The target is the HTH-type transcriptional regulator AcrR from Actinomycetes: MPRNRQQIPKAEREAALVDHAWELFATRGYKGTSLAEVGRAAGVAANAVRWYFPTKDDLFAAALDHYVTQVRERIEADEELAGDPQRELVALLLDMEPYRGLHREAYERIGDSEALAGTYGQIQEWLEGRLLAAITGELPADADVGLIADTAHVLFEGLLVSVRRLDRPTAEVVQLLTEALTAAAAARCGAGG

The starting binder is an antibody Fv, with each chain numbered sequentially: VH: QVQLVQSGAEVKKPGASVKVSCKASGYLIDNLVVHWVRQAPGQRLEWMGWIIIKSGYLKYSQKFQGRVTITRDTSASTAYMELSSLRSEDTAVYYCAGSFYYPRLSYYFYYWGQGTLVTVSS VL: DIQMTQSPSTLSASVGDRVTITCRASQSDDIILAWYQQKPGKAPKLLIYDASTLYSGVPSRFSGSGSGTEFTLTISSLQPDDFATYYCQQKEESKFTFGQGTKVEIK

Predicted structure:
Amino acid sequence: MPRNRQQIPKAEREAALVDHAWELFATRGYKGTSLAEVGRAAGVAANAVRWYFPTKDDLFAAALDHYVTQVRERIEADEELAGDPQRELVALLLDMEPYRGLHREAYERIGDSEALAGTYGQIQEWLEGRLLAAITGELPADADVGLIADTAHVLFEGLLVSVRRLDRPTAEVVQLLTEALTAAAAARCGAGG
Amino acid sequence: QVQLVQSGAEVKKPGASVKVSCKASGYLIDNLVVHWVRQAPGQRLEWMGWIIIKSGYLKYSQKFQGRVTITRDTSASTAYMELSSLRSEDTAVYYCAGSFYYPRLSYYFYYWGQGTLVTVSS
Amino acid sequence: DIQMTQSPSTLSASVGDRVTITCRASQSDDIILAWYQQKPGKAPKLLIYDASTLYSGVPSRFSGSGSGTEFTLTISSLQPDDFATYYCQQKEESKFTFGQGTKVEIK
Repeated sequence: MPRNRQQIPKAEREAALVDHAWELFATRGYKGTSLAEVGRAAGVAANAVRWYFPTKDDLFAAALDHYVTQVRERIEADEELAGDPQRELVALLLDMEPYRGLHREAYERIGDSEALAGTYGQIQEWLEGRLLAAITGELPADADVGLIADTAHVLFEGLLVSVRRLDRPTAEVVQLLTEALTAAAAARCGAGG
Repeated sequence: QVQLVQSGAEVKKPGASVKVSCKASGYLIDNLVVHWVRQAPGQRLEWMGWIIIKSGYLKYSQKFQGRVTITRDTSASTAYMELSSLRSEDTAVYYCAGSFYYPRLSYYFYYWGQGTLVTVSS
Repeated sequence: DIQMTQSPSTLSASVGDRVTITCRASQSDDIILAWYQQKPGKAPKLLIYDASTLYSGVPSRFSGSGSGTEFTLTISSLQPDDFATYYCQQKEESKFTFGQGTKVEIK
């Protein structure tokens, strides 16, 4: 069934719930936020919130998706970043850094929520796509781009959820990642080749 | 419309493994969650797990944890379910079923494969 | 342990009859309920989702209602195509659970 017609008539109230939810999740975390609190902030009863978002995980996934989509759209529209996929992916990682604790909470719940799994799958796909775009011209023709993307995925997850604080700029860490993946791809094709 | 097409029926001996495929095609398959659900003769439907083909995120039912492996081939838009250490009680029709990972849409099985009969006999 | 209980297990009815099937969910807080129809040798088909919303293409003689832990599927005037087994289904956290089914047979 097409989704376009289903979404538009309810968009204002749903969007308001998502906006208030993001503010609360961003400041209080997952555990510190309830559907009832979001309802009160948006001027609706908890039962009405559950009509749109049956579970807190549904609302959490919607809030994260909304936040990340807005950031990605700003990045893609930024003329200073245009045509530079590596700088684009670094920009997203930097915007997400203040919410690392929230991302940890979300990752702990991915197995319990298909919506959270979908949201983070899209985030990872976008980051991986920017990484591959940044290095594809430097890769051997027979490089295993699937393995490179899988490896980058693991490292991006680490950056999103790490408790350890690094006194290194995110751009420097990403630059080393691209250099290491390019070098490893070249070595593996030559050695196996 | 999403379509789910499964591999054919199989006969196995106790202790063997079986791997059933489910190929997805159609509109919105990038947002699809593929579930595995089985039905023994005369019994209720029993959920086994889910996978999002594109990302590889998955979850197993606790009952099947350790015996089931759900995998995917992203380029073929195909999910696989492998059940090991088969017993006669595993004789069932195995279905793949499709939902979407959006809120409100992720709870219901909108599309169903035709089913794959797996018979375990000694 | 979470269980879905349907009643009756088997129901004999004639064409034109009003048929009601009941499903009891184990918990009242997170009710995500659907109804499916299954004919012999065929995959299930979604009829009702979100307790009361008809899926696209489902005849209006089917309706769902209920709240809390008790839900019903009603067929207002049974047709020959409606002799089948009906299942309810819920999701609670990470787990999908089906009822044991209600077989609707010709009287």

The largely helical site spans target Arg50 to Asp65 and Tyr107 to Glu125, plus His153 and Glu157. All structures and binding outcomes here are computed, not measured. Each candidate is compared with the template, the best design so far. The first template has no reliable placement on the target.

## Candidate 1

Problem: Light glutamate 93, in CDR-L3, has no known partner. With light glutamate 93 to threonine, is the binder predicted to hold on as well?

Solution: No, less well, so the template stays. The binder remains unplaced, leaving no contacts to explain why.

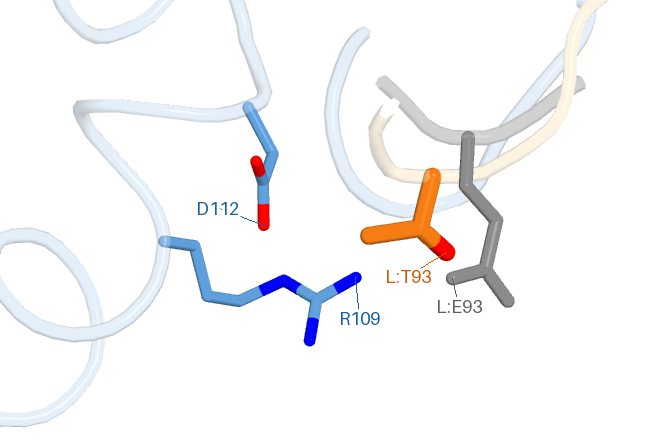
Light glutamate 93 to threonine near target Arg109 and Asp112, with the old side chain gray, the new orange and target residues blue. Each close-up shows one of several predicted models, with close polar atoms joined by dashes; some don't hold up in repeat predictions, and the text doesn't count them.

## Candidate 2

Problem: Heavy arginine 104, in CDR-H3, also lacks defined contacts. Is heavy arginine 104 to glutamine a predicted gain or loss?

Solution: Seemingly a loss, and it is dropped. A positive charge disappears, but without a dependable pose its role is unclear.

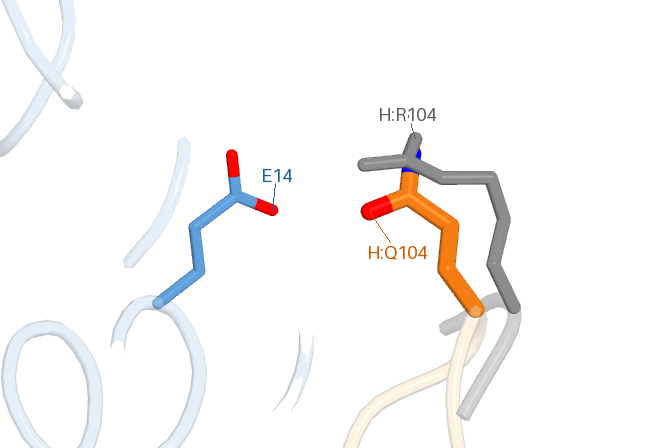
Heavy arginine 104 to glutamine with target Glu14, the old binder overlaid on the new pose.

## Candidate 3

Problem: Heavy asparagine 31, in CDR-H1, has no established partner. Is heavy asparagine 31 to arginine expected to be beneficial?

Solution: Yes, and this becomes the template. The binder now has a credible pose, with Arg31 grazing target Gln122. That contact explains little, though positive charge may suit this acidic site.

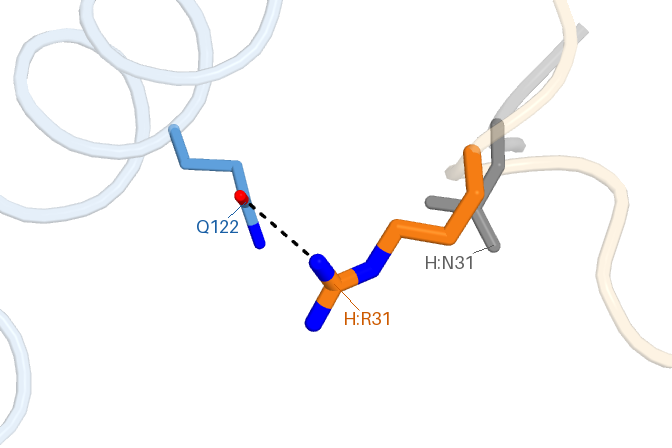
Heavy asparagine 31 to arginine beside target Gln122.

## Candidate 4

Problem: Heavy Pro103 rests against target Phe53, Asp58 and Ala115, and light Ile32 against Pro54. Do heavy proline 103 to threonine and light isoleucine 32 to glutamine give firmer predicted binding?

Solution: No, far weaker, and both are discarded. The pose becomes uncertain. Polar replacements may spoil the nonpolar packing, or CDR-H3 may need proline's stiffness; neither mutation is tested alone.

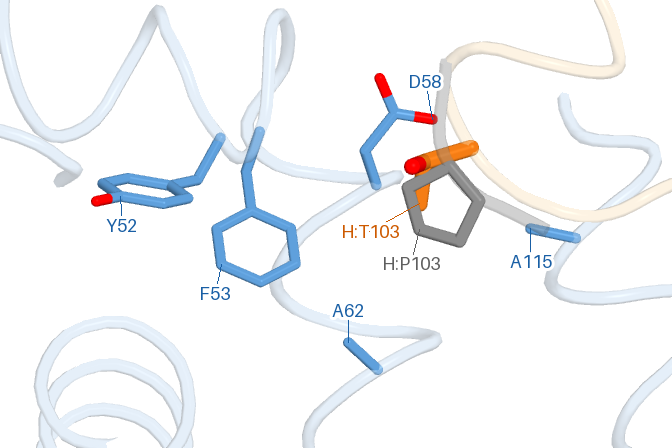
Heavy proline 103 to threonine near target Phe53, Asp58 and Ala115.

## Candidate 5

Problem: Heavy Tyr101 lies against target Glu114, Gly118 and Gln122, hydrogen-bonding to the last. Light Ser94 hydrogen-bonds to target Glu114 and the backbone of Asp112 and Ser113. With heavy tyrosine 101 to arginine and light serine 94 to threonine, does the modelled hold survive?

Solution: No, it is far poorer, so the template stays. No reliable pose remains. Arginine may fail to replace a flat ring against the helix, or threonine's methyl may crowd CDR-L3.

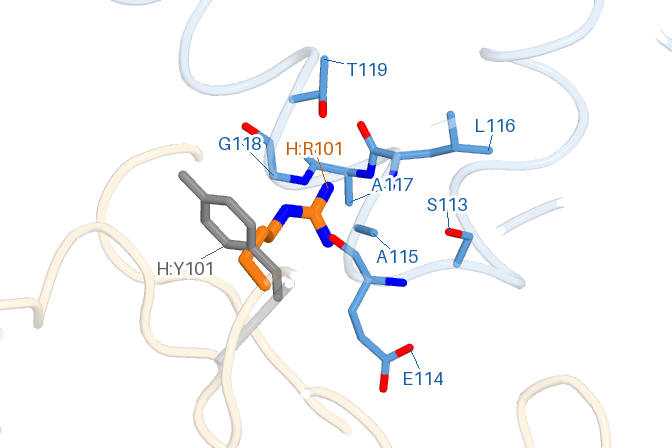
Heavy tyrosine 101 to arginine, overlaid on the earlier pose, along target Ser113 to Thr119.

## Candidate 6

Problem: Heavy Tyr102 makes no lasting contact, and light Glu93 brushes target Asp112. Are heavy tyrosine 102 to leucine and light glutamate 93 to arginine a predicted gain or loss?

Solution: Seemingly a gain, and both are kept. Leu102 skims target Asn4. Arg93 forms a salt bridge with target Asp112, despite the like-charged Arg109 nearby. Light Lys91 bonds to Asp112's backbone, while heavy Lys59 loses its bridge to that residue and heavy Tyr107 leaves target Pro54. Turning repulsion into attraction plausibly helps, but the mutations share the credit.

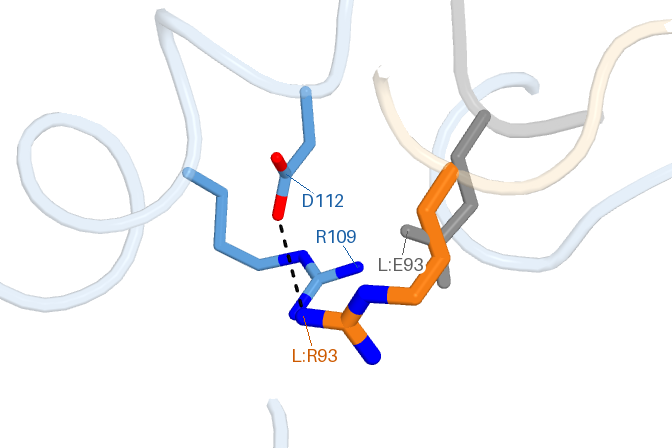
Light glutamate 93 to arginine near target Arg109 and Asp112.

## Candidate 7

Problem: Heavy Ser55, in CDR-H2, just reaches target Gly121. Is heavy serine 55 to glycine beneficial in the prediction?

Solution: No, it is about neutral, and is not adopted. Gly55's backbone hydrogen-bonds to target Glu125, and heavy Tyr57 settles against target Tyr107 and His153. However, heavy Lys54 loses its salt bridge with Glu125, perhaps cancelling the gains.

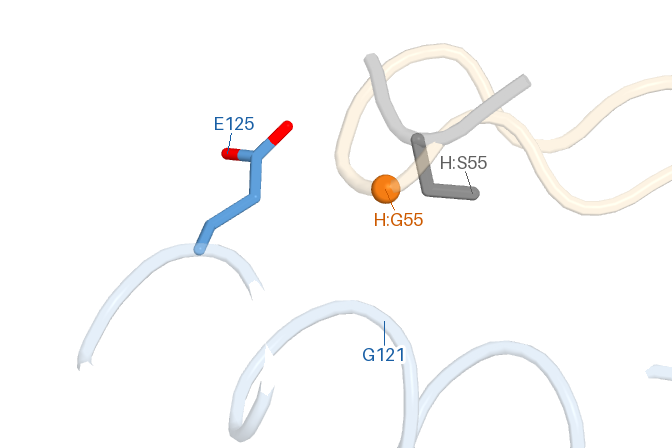
Heavy serine 55 to glycine near target Gly121 and Glu125.

## Candidate 8

Problem: Heavy Trp50 covers target Gly111, Glu114 and Ala117. Heavy Arg104 bonds to target Trp51's backbone and lies against Tyr52 and Pro54. Heavy Tyr111 grazes the target's N-terminus. Do heavy tryptophan 50 to arginine, arginine 104 to alanine and tyrosine 111 to valine tighten predicted binding?

Solution: No, they loosen it greatly, and none is kept. The placement becomes unreliable. Losing the broad tryptophan ring or the arginine's reach seems likeliest to matter, though the effects cannot be separated.

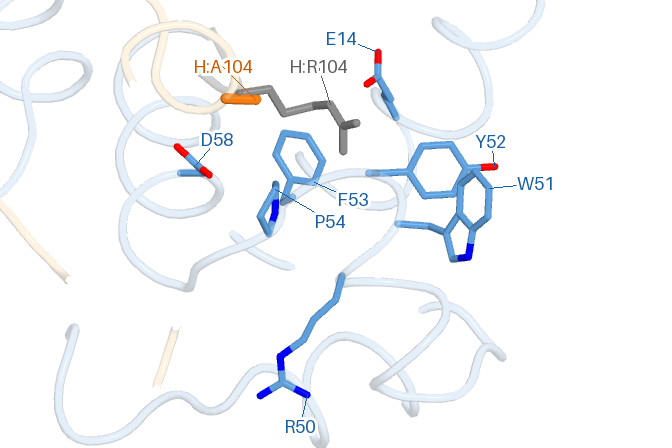
Heavy arginine 104 to alanine, overlaid on the earlier pose, near target Trp51, Tyr52 and Pro54.

## Candidate 9

Problem: Light Phe96, in CDR-L3, presses against target Glu114. With light phenylalanine 96 to tyrosine, is the binder expected to hold on as well?

Solution: Yes, and far better, giving a new template. The added hydroxyl hydrogen-bonds to Glu114, probably satisfying a carboxylate that phenylalanine could only cover. Heavy Lys59 regains target Asp112 and heavy Tyr107 regains Pro54, though light Lys91's backbone contact goes.

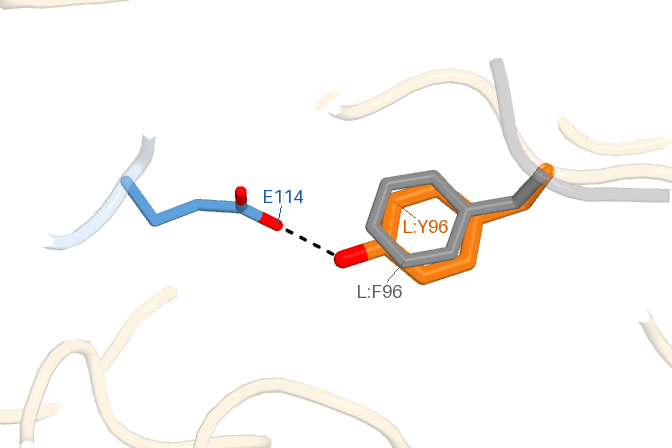
Light phenylalanine 96 to tyrosine beside target Glu114.

## Candidate 10

Problem: Heavy Ile52, in CDR-H2, sits against target Ala117. Is heavy isoleucine 52 to valine a predicted gain or loss?

Solution: Seemingly a large loss, so the template stays. Valine only skims target Glu114, Ala117 and Gly118. In this template, the shorter side chain apparently cannot reach the helix snugly.

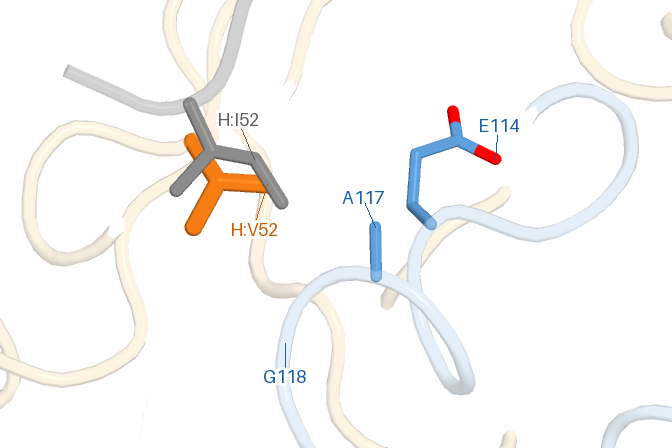
Heavy isoleucine 52 to valine facing target Glu114, Ala117 and Gly118.

## Candidate 11

Problem: Heavy Ser55 brushes target Ala117 and Gly121, heavy Ser99 has no stable partner, and light Ser94 bonds to target Asp112, Ser113 and Glu114. Are heavy serine 55 to glycine, heavy serine 99 to leucine and light serine 94 to glycine predicted to be beneficial?

Solution: Yes, and all are kept. Gly55's backbone bonds to target Glu125, Leu99 grazes Glu114, and Gly94 bonds backbone to backbone with Asp112. Heavy His35 gains a hydrogen bond to Glu114 and heavy Ile52 reaches Gly118, while heavy Lys54 loses its Glu125 bridge. The glycines may permit a closer approach, although Gly55 alone was neutral earlier.

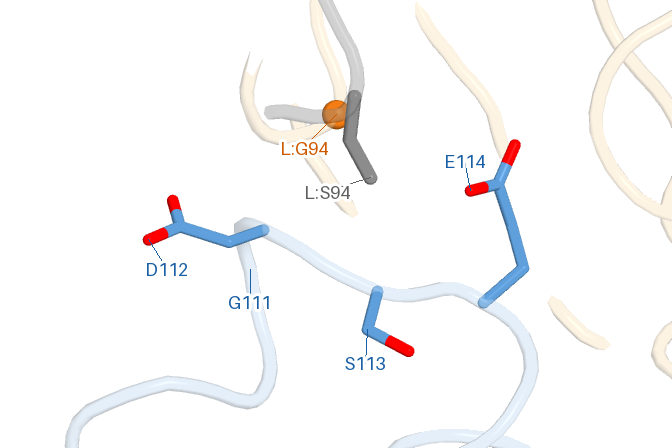
Light serine 94 to glycine beside target Gly111 to Glu114.

## Candidate 12

Problem: Heavy Tyr57 nestles among target Ile110, Ala117, Tyr120 and His153, hydrogen-bonding to Tyr107 and Glu157. Light Arg93 and Gly94 both contact target Asp112. Do heavy tyrosine 57 to arginine, light arginine 93 to isoleucine and light glycine 94 to histidine give firmer modelled binding?

Solution: No, far weaker, and all are dropped. No trustworthy pose survives. Removing the ring from its pocket, losing the charge beside Asp112 and crowding the backbone contact could each contribute.

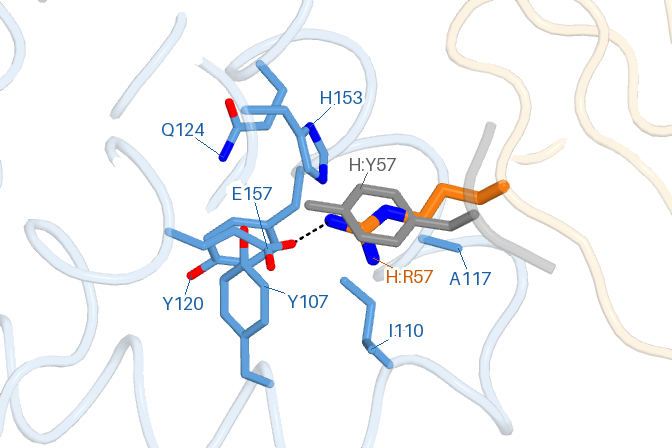
Heavy tyrosine 57 to arginine among target Tyr107, Ile110, Tyr120, His153 and Glu157.

## Candidate 13

Problem: Heavy Lys54 leans on target Glu125. With heavy lysine 54 to glycine, is the predicted hold as good?

Solution: Yes, about as good, and the template stays. Glycine only brushes target Gly121 and Glu125, and heavy Arg72 loses its Glu125 salt bridge. The lysine appears dispensable here.

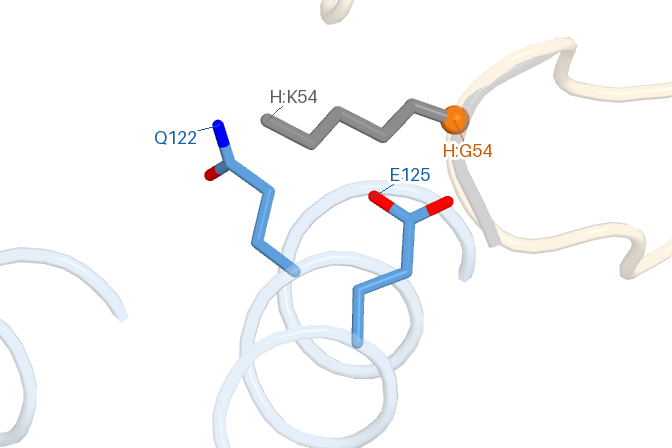
Heavy lysine 54 to glycine near target Gln122 and Glu125.

## Candidate 14

Problem: Light Ile32, in CDR-L1, grazes target Pro54 and Thr55. Is light isoleucine 32 to leucine a predicted gain or loss?

Solution: Seemingly neither, so isoleucine stays. Leucine fits against Pro54, suggesting that either nonpolar shape serves.

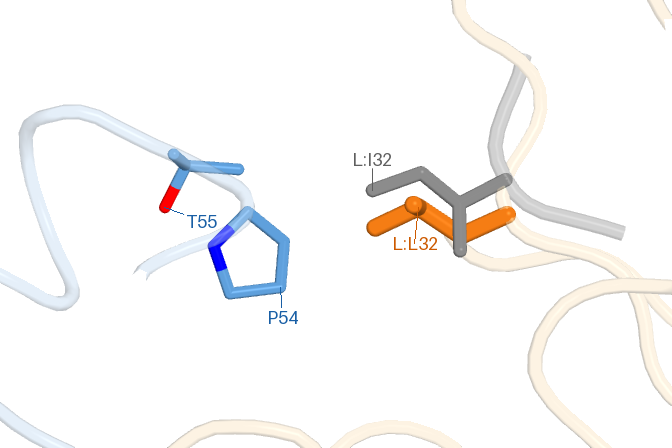
Light isoleucine 32 to leucine near target Pro54 and Thr55.

## Candidate 15

Problem: Heavy Asp30, in CDR-H1, lightly touches target Gln122. Is heavy aspartate 30 to phenylalanine expected to be beneficial?

Solution: No, it is detrimental, and is dropped. The ring makes no closer contact with Gln122. Heavy Tyr57, Arg72 and Tyr107 lose contacts with target Gln124, Glu125 and Thr55 respectively, so its bulk may shift the binder without adding useful packing.

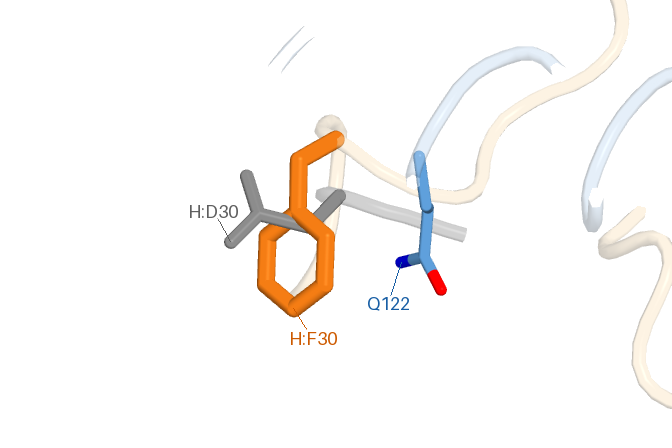
Heavy aspartate 30 to phenylalanine beside target Gln122.

## Candidate 16

Problem: Heavy Ile52 now rests on both target Ala117 and Gly118. Does heavy isoleucine 52 to valine leave this template more firmly bound in the prediction?

Solution: Yes, more firmly, and it is kept. Valine retains both contacts, and heavy Trp50 adds packing against target Ser113. The same mutation did badly in candidate 10; candidate 11's changes may have brought the loop close enough for a smaller residue to fit.

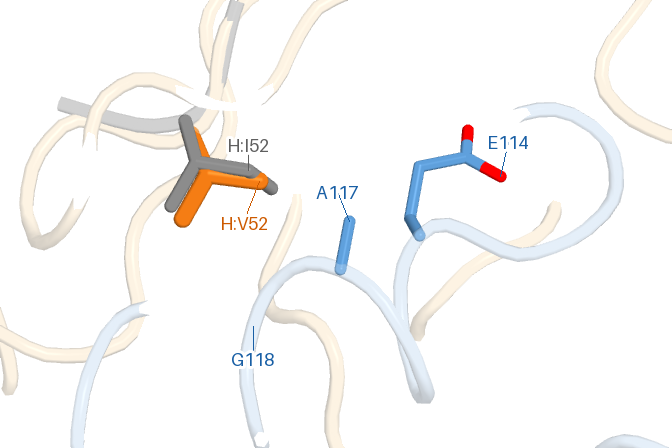
Heavy isoleucine 52 to valine opposite target Glu114, Ala117 and Gly118.

## Candidate 17

Problem: Heavy Gly55 hydrogen-bonds through its backbone to target Glu125. With heavy glycine 55 to proline, is the binder predicted to hold on as well?

Solution: No, far less well, so glycine stays. Proline contacts target Gly121 and His153, but the Glu125 bond disappears, as do heavy Arg72's salt bridge and some packing by heavy Val52 and Tyr57. Proline lacks a backbone NH to donate, and its rigidity probably distorts the loop.

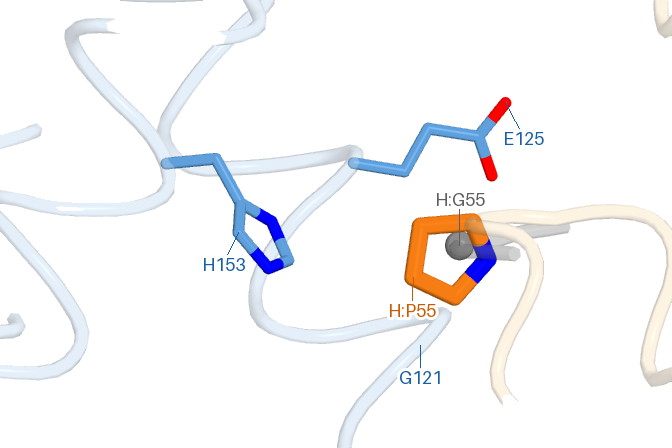
Heavy glycine 55 to proline near target Gly121, Glu125 and His153.

## What the predictions favor

The best design is candidate 16, with a confident modelled interface and far better predicted binding than the start: VH: QVQLVQSGAEVKKPGASVKVSCKASGYLIDRLVVHWVRQAPGQRLEWMGWIVIKGGYLKYSQKFQGRVTITRDTSASTAYMELSSLRSEDTAVYYCAGLFYLPRLSYYFYYWGQGTLVTVSS VL: DIQMTQSPSTLSASVGDRVTITCRASQSDDIILAWYQQKPGKAPKLLIYDASTLYSGVPSRFSGSGSGTEFTLTISSLQPDDFATYYCQQKERGKYTFGQGTKVEIK

It carries heavy Arg31, Val52, Gly55, Leu99 and Leu102, and light Arg93, Gly94 and Tyr96.

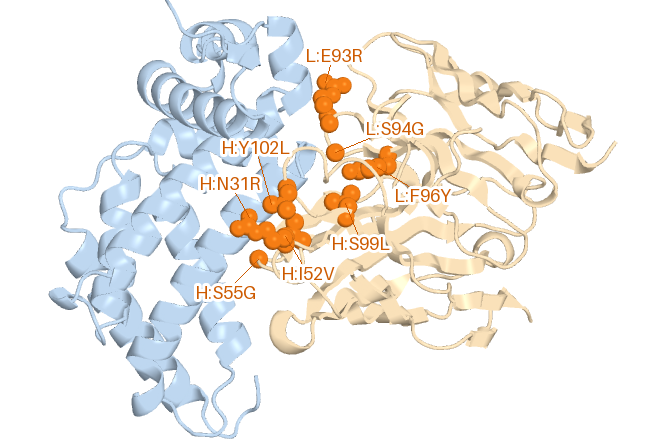
The final complex, with the target pale blue, the binder pale orange and side chains that differ from the start as orange spheres.

The predictions favor hydrogen-bond donors and positive charges facing the target's acidic residues. Target Glu114 is central, met by light Tyr96, light Lys91 and heavy His35. Target Asp112 takes heavy Lys59 and light Arg93, Asp65 takes heavy Arg31, and Glu125 takes heavy Arg72, Thr74 and the Gly55 backbone.

They also favor aromatic rings at heavy 50, 57 and 101 against the helix around target Ala117 and Gly118, with a compact nonpolar residue at heavy 52 sized to its surroundings. Near target Phe53 and Pro54, heavy Pro103, Arg104 and Tyr107 supply the packing. Glycines at heavy 55 and light 94 appear to suit close backbone contacts.

They disfavor proline at heavy 55, phenylalanine at heavy 30 and, judging only from combined mutations, arginine in place of those aromatic rings. A mutation rejected on one template can still be worth retesting after other positions change.